The target is the organic solvent tolerance-like N-terminal domain-containing protein from Halobacteriovoraceae.

Target sequence: MKKKILVPLFMSLLPFTSLMASEATILKVSKTINSKNVLHYKVEYDERTCEIRSDVFADWKMGEEDGRWKPLSESAGFIEKPLRPHSSILSGSEVIFVTESMNEFASKKIIDHEQVTVRAERDESGNCSLTNEIIIKGRRFNVTQLHSKVTIFGSVKWVEVYAEDESGKQVKMKF

Starting minibinder sequence: DEVRRELKAGIFAEFRYFRQSPDQGEPIKDLVERRVFALAAEAKRLDPSVTDWEFDQIVYAARNA

Computed backbone of the complex, before any changes:
Amino acid sequence: MKKKILVPLFMSLLPFTSLMASEATILKVSKTINSKNVLHYKVEYDERTCEIRSDVFADWKMGEEDGRWKPLSESAGFIEKPLRPHSSILSGSEVIFVTESMNEFASKKIIDHEQVTVRAERDESGNCSLTNEIIIKGRRFNVTQLHSKVTIFGSVKWVEVYAEDESGKQVKMKF
Amino acid sequence: DEVRRELKAGIFAEFRYFRQSPDQGEPIKDLVERRVFALAAEAKRLDPSVTDWEFDQIVYAARNA
Repeated sequence: MKKKILVPLFMSLLPFTSLMASEATILKVSKTINSKNVLHYKVEYDERTCEIRSDVFADWKMGEEDGRWKPLSESAGFIEKPLRPHSSILSGSEVIFVTESMNEFASKKIIDHEQVTVRAERDESGNCSLTNEIIIKGRRFNVTQLHSKVTIFGSVKWVEVYAEDESGKQVKMKF
Repeated sequence: DEVRRELKAGIFAEFRYFRQSPDQGEPIKDLVERRVFALAAEAKRLDPSVTDWEFDQIVYAARNA
């Protein structure tokens, strides 16, 4: 007769454990005309599992100022069509993407193939590292930035490629 | 606003001038580019809220007009 303990509240009000997703920039693109505005290609990933959790997406950022990034307005989308990523998730550790601009770089033989691979792997310290793979003259690179000089007539005068080679050495290539 | 309208009009006029020119070589391209950048610089002086991104949109539209 002593067990009239009502547990009247059902546990539907307890918060679910939030899934914590991290965000990584895997490639930056800039032009001399828009040198303060940098396009960041990004993925979301789970730091604990080192798994990619999103397609590739892109944000326009104003250059770092006081350690802050400011995304550009969504109304900027008109010119973004050639830069818009089209991605496919291949596994929890691998996503691929292409843009019309990457097609152009491949057609001009700046990169070997328009398709960019993004991989999530643990580095030497056990941290989840997000890198890309872009093939340039038959070699694999993690390209951190593409910076180009483009005239108002649309002519590409040059492209600077900032990358890490397979050994992690920083390299700069100009085309 | 007035600054942006004048910037767009000036850039469109420069690309019309280029398209109507009998010689579309590098000297006239260089001239047109200098004039377009001068228009952009004046617009940004009059209204600092004008962005490089807006300038690029106008150039793209004028080039493809």

All structures here, and all judgments of whether a mutation strengthens or weakens binding, are computed rather than measured.

## Design 1

With F18→R + E33→Q + F37→M in the binder, predicted binding drops sharply. In the parent (the starting design), F18 on helix 1 rests against target F153. On helix 2, F37 contacts target I152, while E33 lies against target T151 and I152 and hydrogen-bonds to the I152 backbone. The mutant cannot be placed reliably, so its contacts are unknown. Removing aromatic rings and bringing a charge to this nonpolar patch may be costly. The parent is kept.

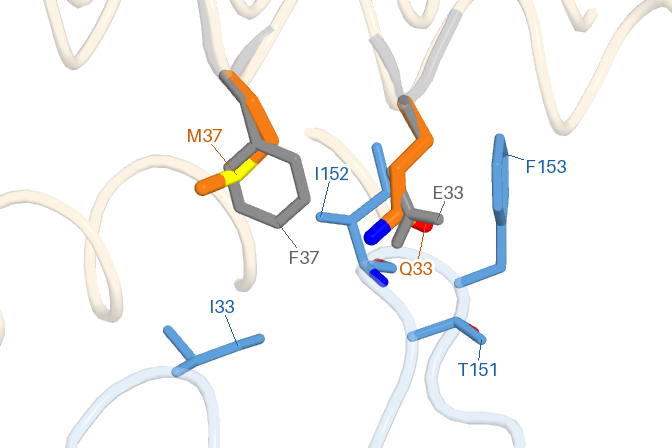
E33→Q and F37→M, overlaid on the parent's pose near target I33, T151, I152 and F153, with old side chains in gray, new ones in orange and target residues in blue. Throughout, dashed lines are the polar contacts of just the one model drawn; the description keeps to bonds found in a majority of the models.

## Design 2

V32→E + D52→E is predicted to destabilize the complex. The parent's V32, on helix 2, meets the ring of target F153, and its D52, on helix 3, sits against target N34. No dependable binding mode emerges for the mutant. A carboxylate is a poor substitute for valine beside an aromatic face, although the longer acid at 52 could also contribute. Both mutations are dropped.

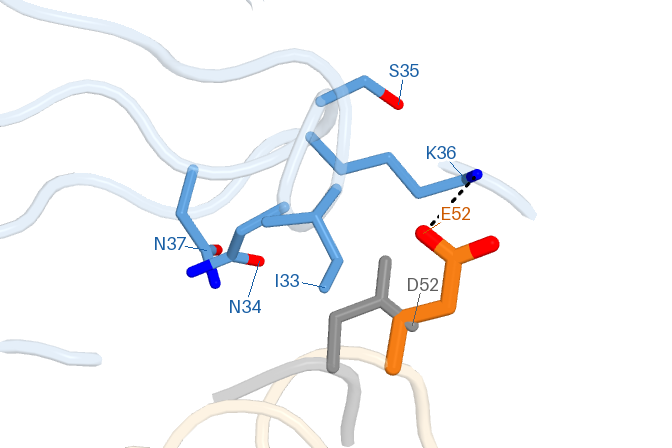
D52→E, shown with target I33, N34, S35, K36 and N37.

## Design 3

F18→Y + D52→Q + R63→A likely disfavors complex formation. In the parent, R63 on helix 3 hydrogen-bonds to the backbone of target I152 and lies along target F153, and alanine is too short to take over those roles. The other mutations add a hydroxyl beside target F153 and remove a charge beside target N34. The mutant's placement is uncertain, so the loss of arginine is only a plausible cause. The parent stands.

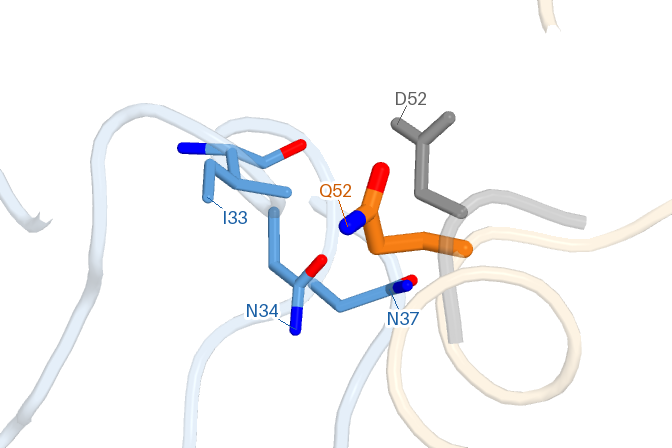
D52→Q, superposed on the parent's pose beside target I33, N34 and N37.

## Design 4

With F15→H + F18→I + E26→L installed, the binder is expected to be far inferior. The parent's F15, on helix 1, covers target I152 and F153, F18 adjoins the same F153, and E26 on helix 2 grazes target K157. Histidine is more polar than phenylalanine, isoleucine is smaller, and leucine cannot pair with a lysine. Without a trustworthy model of the complex, these effects cannot be separated. None of the mutations is retained.

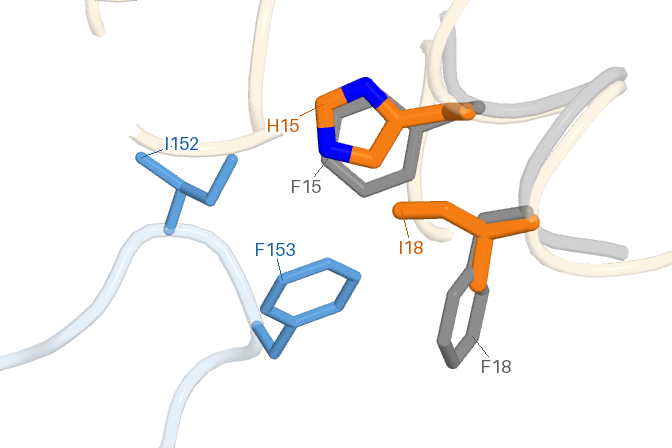
F15→H and F18→I, laid onto the parent's pose next to target I152 and F153.

## Design 5

The binder with E33→I + R63→H falls far short of the parent in predicted binding. Both original residues hydrogen-bond to the backbone of target I152, one from helix 2 and the other from helix 3. Isoleucine has no polar side-chain atoms, and histidine has much less reach than arginine. The mutant finds no well-defined position, perhaps because both polar anchors are disturbed at once. The parent is unchanged.

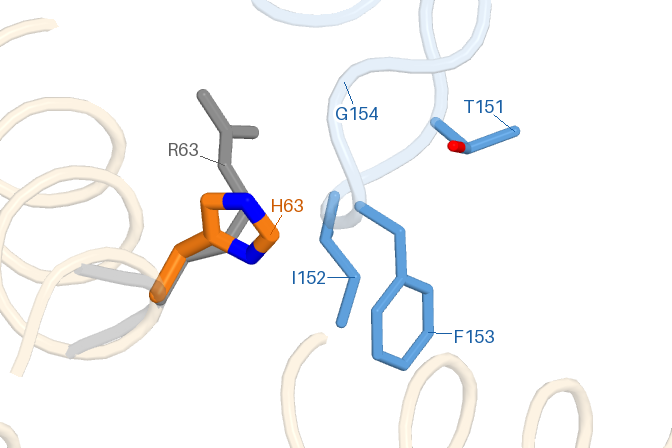
R63→H, overlaid on the parent's pose with target T151, I152, F153 and G154.

## Design 6

Predicted binding falls with E33→T + R63→I. The binder residues that bond to the backbone of target I152 give way to short, β-branched side chains, and the complex is again poorly defined. Isoleucine could in principle replace the nonpolar contact of R63 with target F153, but not its hydrogen bonding, and threonine may be too short to stand in for E33. The pair is discarded.

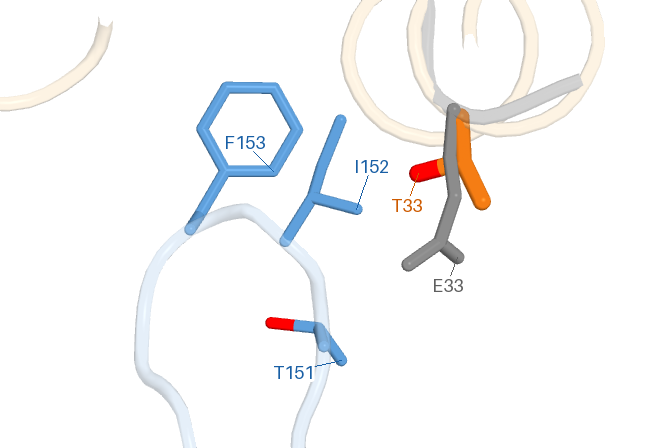
E33→T, placed on the parent's pose beside target T151, I152 and F153.

## Design 7

E33→D + D56→Q is computed to stabilize the complex greatly. Binder D33 keeps the glutamate's contacts with target T151 and I152, including the backbone hydrogen bond, and adds a salt bridge to target K149. On helix 3, D56 had hydrogen-bonded to target N34, whereas Q56 lies against target I33, N34 and I79. Elsewhere, binder D30 pairs with target K157 and binder D52 gains hydrogen bonds to target S35, while binder Q57 draws back from target I79.

The shorter acid appears to fit well between the target's lysine and loop, and a neutral, longer side chain at 56 may better suit the neighboring isoleucines. The gain cannot be assigned to either mutation alone. This design becomes the parent.

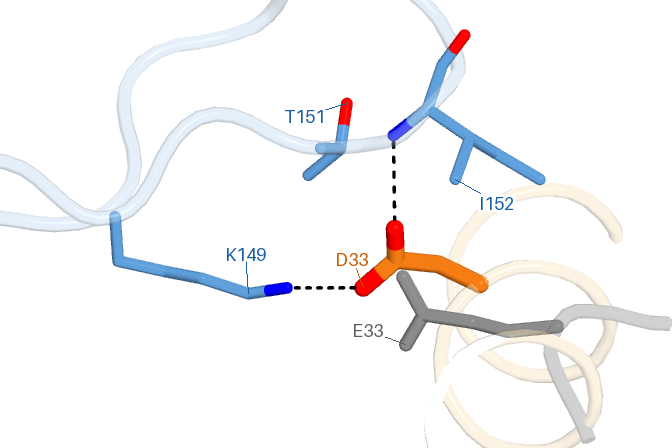
E33→D, shown with target K149, T151 and I152.

## Design 8

F15→L + V32→A probably works against complex formation. Binder L15 still contacts target I152 and F153, and A32 still reaches target F153. Binder W53 gains a contact with target I79, while Q56 no longer rests on target N34. Since the mutated residues keep their partners, the likeliest explanation is that smaller side chains cover the nonpolar loop less completely. Design 7 remains the parent.

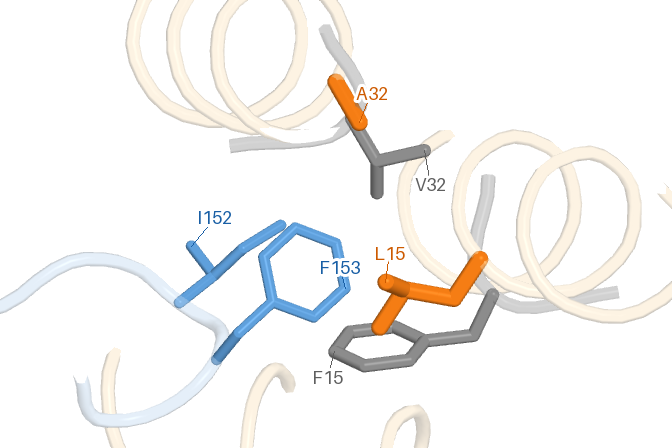
F15→L and V32→A beside target I152 and F153.

## Design 9

Carrying D52→E + F55→I + R63→Q, the binder should prove much inferior. E52 preserves the aspartate's hydrogen bonds to target S35, K36 and E64, though it sits less snugly against E64, and Q63 still bonds to the backbone of target I152. The clearest change is in the middle of helix 3. There F55 had rested on target I33, I55 makes no lasting contact, and the neighboring Q56 also loses target I33. Uncovering this nonpolar residue may account for the decline. The mutations are not carried forward.

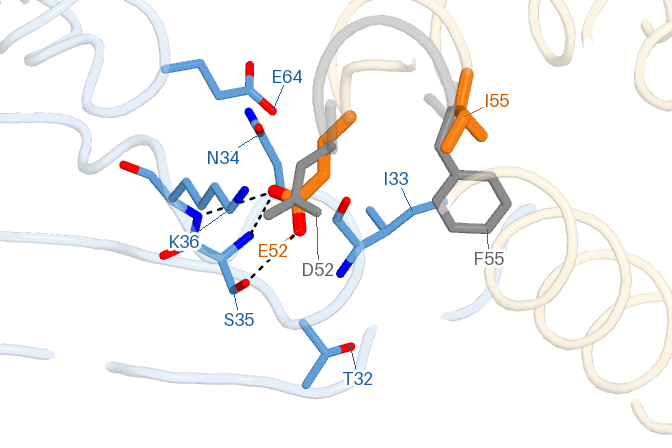
D52→E and F55→I with target T32, I33, N34, S35, K36 and E64.

## Design 10

The binder with Q57→E + V59→I is predicted to outbind the parent. Both positions are on helix 3. I59 contacts target I33 and I152, as valine did, and its extra carbon may fill the space between them better. Position 57 remains peripheral: glutamine brushed target F78 and I79, and glutamate brushes only F78. Binder W53 also gains contacts with target N37 and I79, so the benefit may be partly indirect. Both mutations pass into the new parent.

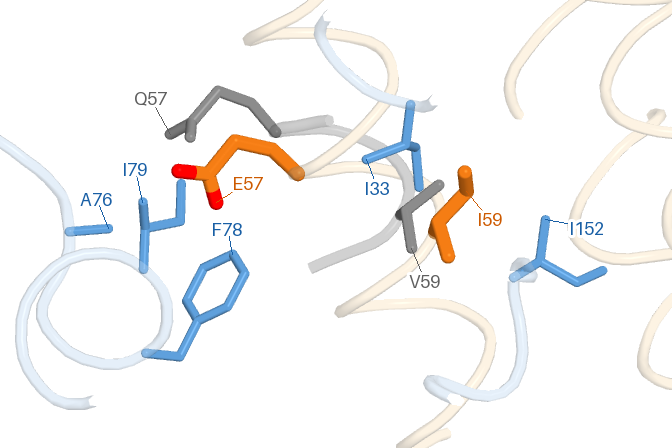
V59→I and Q57→E with target I33, A76, F78, I79 and I152.

## Design 11

Given F18→W + K29→P, modelled binding drops steeply. In the parent, both residues flank target F153, with K29 approaching from helix 2. Tryptophan may crowd this site, while proline removes the lysine's long side chain and a backbone hydrogen-bond donor, which could distort the helix. No reliable complex is obtained to test either idea. Design 10 stays as the parent.

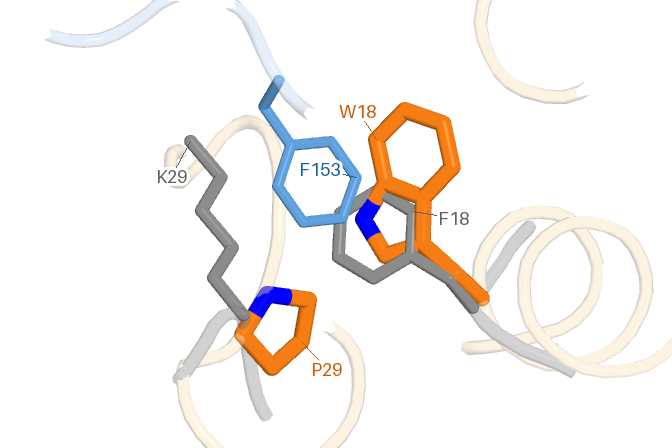
K29→P and F18→W, superposed on the parent's pose around target F153.

## Design 12

T51→H + W53→I + Q56→L is expected to destabilize the complex severely. The parent's W53, on helix 3, spreads across target N37, W60, M62 and I79, whereas I53 only skims target N34. L56 keeps target I33 but loses N34. In the loop before helix 3, H51 gives up the threonine's contact with target E64, and binder D52 loses its backbone hydrogen bond to that residue. This end of the interface loosens broadly, plausibly because isoleucine cannot span the surface that the indole covered. The parent is retained.

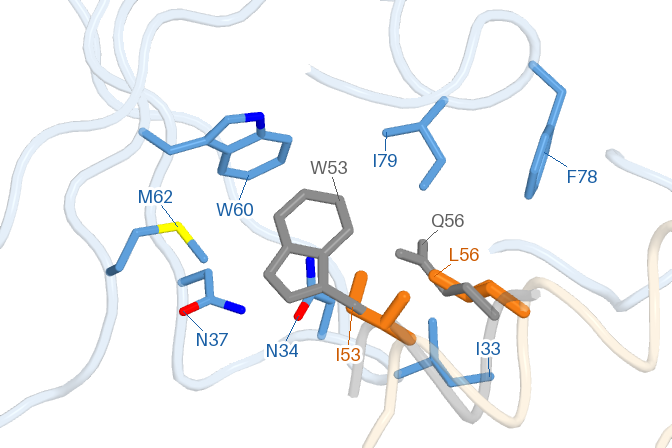
W53→I and Q56→L with target I33, N34, N37, W60, M62, F78 and I79.

## Design 13

D33→N + Q56→N + Y60→Q likely disfavors complex formation strongly. Asparagine at 33 keeps the shape of aspartate but lacks the charge for a salt bridge with target K149. Asparagine at 56 shortens a side chain that reached target I33 and N34, and glutamine at 60 removes the helix 3 ring that met target F78. The mutant's position is unresolved, and any of these changes could be responsible. All are dropped.

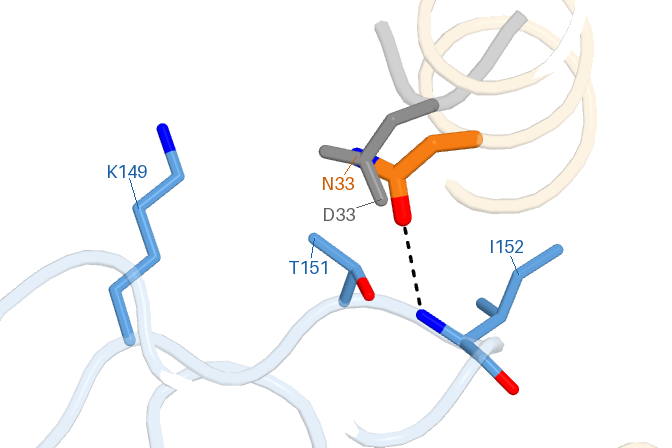
D33→N near target K149, T151 and I152.

## Design 14

With D33→V + F55→R in place, the binder is predicted to be far weaker. Valine offers neither the aspartate's salt bridge to target K149 nor a side chain able to hydrogen-bond to the target I152 backbone. Arginine puts a charge where F55 covered target I33. The apparent mismatch runs both ways, nonpolar at a polar site and charged at a nonpolar one, although no dependable model confirms it. The parent is kept.

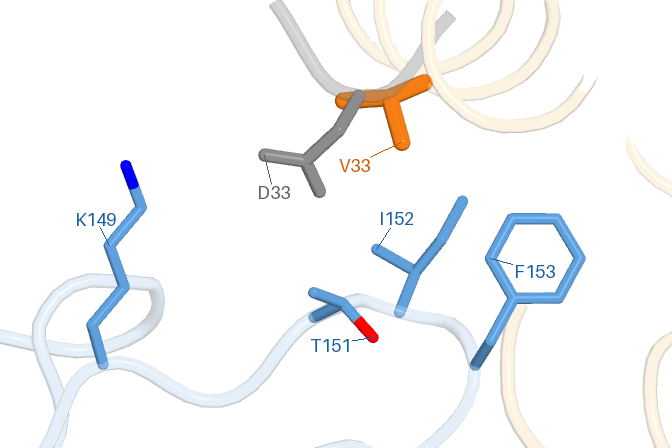
D33→V near target K149, T151, I152 and F153.

## Design 15

The binder with T51→H + Y60→W + R63→Y trails the parent by a wide predicted margin. W60 still contacts target F78, as tyrosine did. Y63, however, has no persistent partner, forfeiting the arginine's hydrogen bond to target I152 and its contact with F153. As in design 12, H51 disengages from target E64, and binder D52 loses its backbone bond there. Binder W53 also leaves target N37. Losses at both ends of helix 3 probably explain the result, and the parent stands.

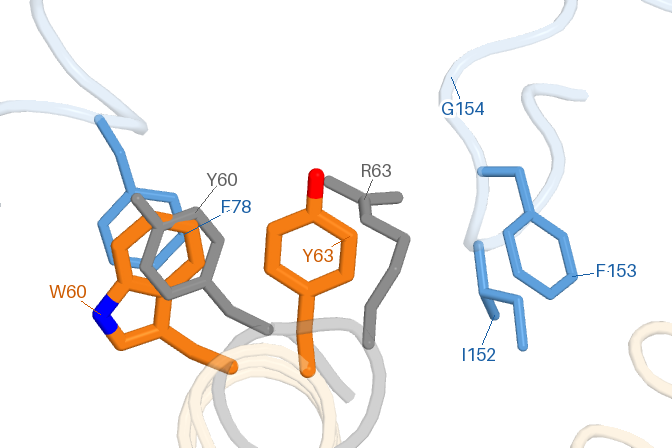
Y60→W and R63→Y with target F78, I152, F153 and G154.

## Design 16

Computed binding falls markedly with F37→Q + E57→W + I59→L. The parent's F37 and I59 each bridge target I33 and I152. Q37 makes only glancing contact with them, and L59 keeps I152 alone. W57 picks up target A76, but binder D33 sits less closely against target I152, and binder D52 loses its hydrogen bond to target K36. A new contact at the rim evidently does not offset thinner packing in the center. The mutations are discarded.

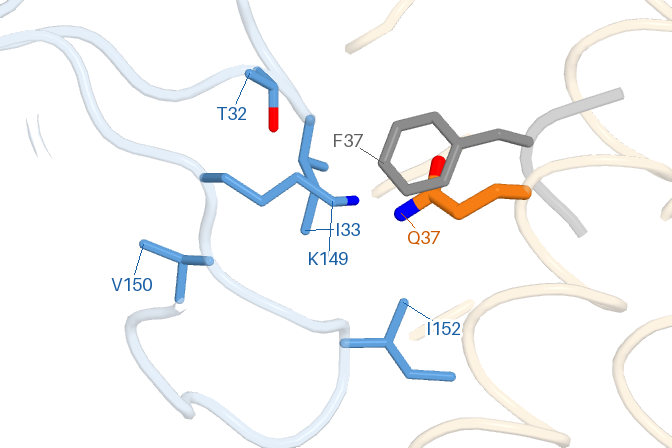
F37→Q with target T32, I33, K149, V150 and I152.

## Design 17

D1→S + F18→I + V32→L stabilizes the complex in the predictions. Binder position 1 stays clear of the target before and after. I18 and L32 both contact target F153, as their predecessors did, and binder W53 gains a backbone hydrogen bond to target N34. Shrinking one side chain while enlarging the other may improve the fit around the ring, but the contacts do not settle this. F18→I also appeared in design 4, so that decline may have come from the accompanying mutations or the different parent. This design becomes the parent.

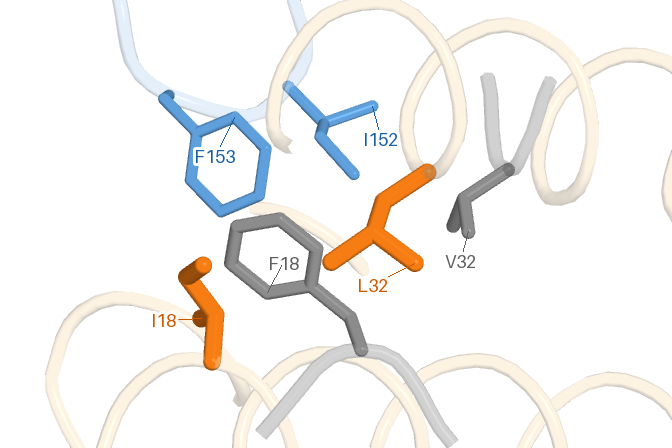
V32→L and F18→I beside target I152 and F153.

## Design 18

D33→N + V36→I is likely to hinder complex formation greatly. Position 33 again loses the charge that pairs with target K149, and isoleucine adds bulk on helix 2 where V36 contacts target I152. The mutant cannot be positioned with confidence. The shared decline with design 13 points to the aspartate's charge, though crowding at 36 is not excluded. Design 17 remains the parent.

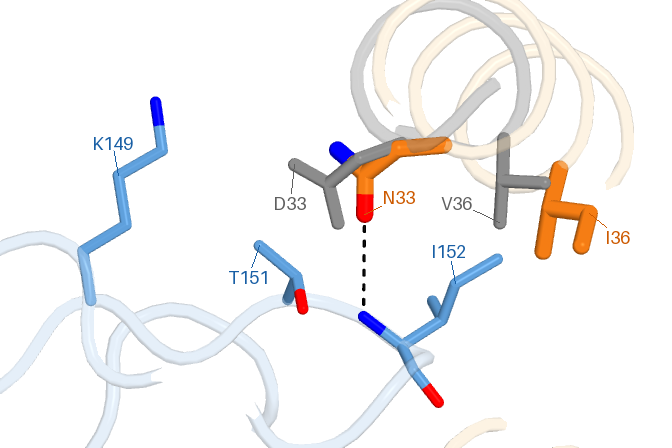
D33→N and V36→I with target K149, T151 and I152.

## What the predictions favor

The best binder overall is design 17, which carries D1→S + F18→I + V32→L + E33→D + D56→Q + Q57→E + V59→I. It is predicted to bind far better than the starting design, and its interface is modelled with confidence.

Final sequence: SEVRRELKAGIFAEFRYIRQSPDQGEPIKDLLDRRVFALAAEAKRLDPSVTDWEFQEIIYAARNA

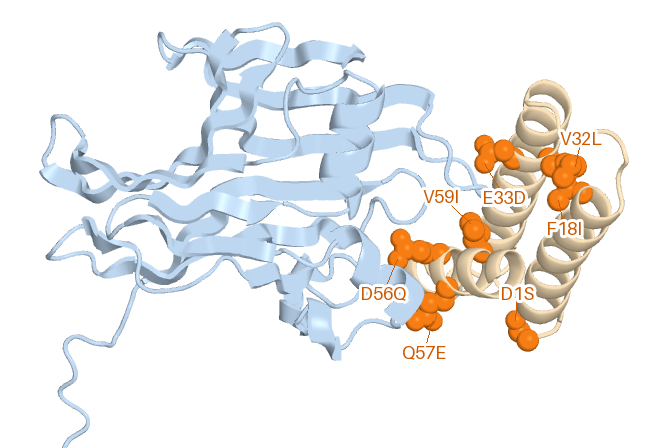
The final complex, with the target in pale blue, the binder in pale orange and side chains that differ from the start as orange spheres.

Because mutations were always combined, preferences at single positions are inferences. The predictions favor a close nonpolar enclosure of the target's I152–F153 loop, formed by binder F15, I18, L32, V36 and the long side chain of K29. Binder F37 and I59 connect target I152 to I33, which binder F55 and Q56 also cover. Large aromatics suit binder positions 53 and 60, with tryptophan at 53 across target N37, W60, M62 and I79, and tyrosine at 60 against target F78.

The favored polar residues are specific. A short acid at binder position 33 pairs with target K149 and bonds to the I152 backbone, which binder R63 also engages. Binder E26 and D30 complement target K157. Binder D52 hydrogen-bonds to target S35 and K36 despite the nearby like charge of target E64, against which binder T51 rests.

The changes to avoid, by these predictions, are removing the charge at binder position 33, replacing R63 or T51, shrinking F15, W53 or F55, placing proline in helix 2, and putting charged or polar side chains at the nonpolar positions facing target I33, I152 and F153.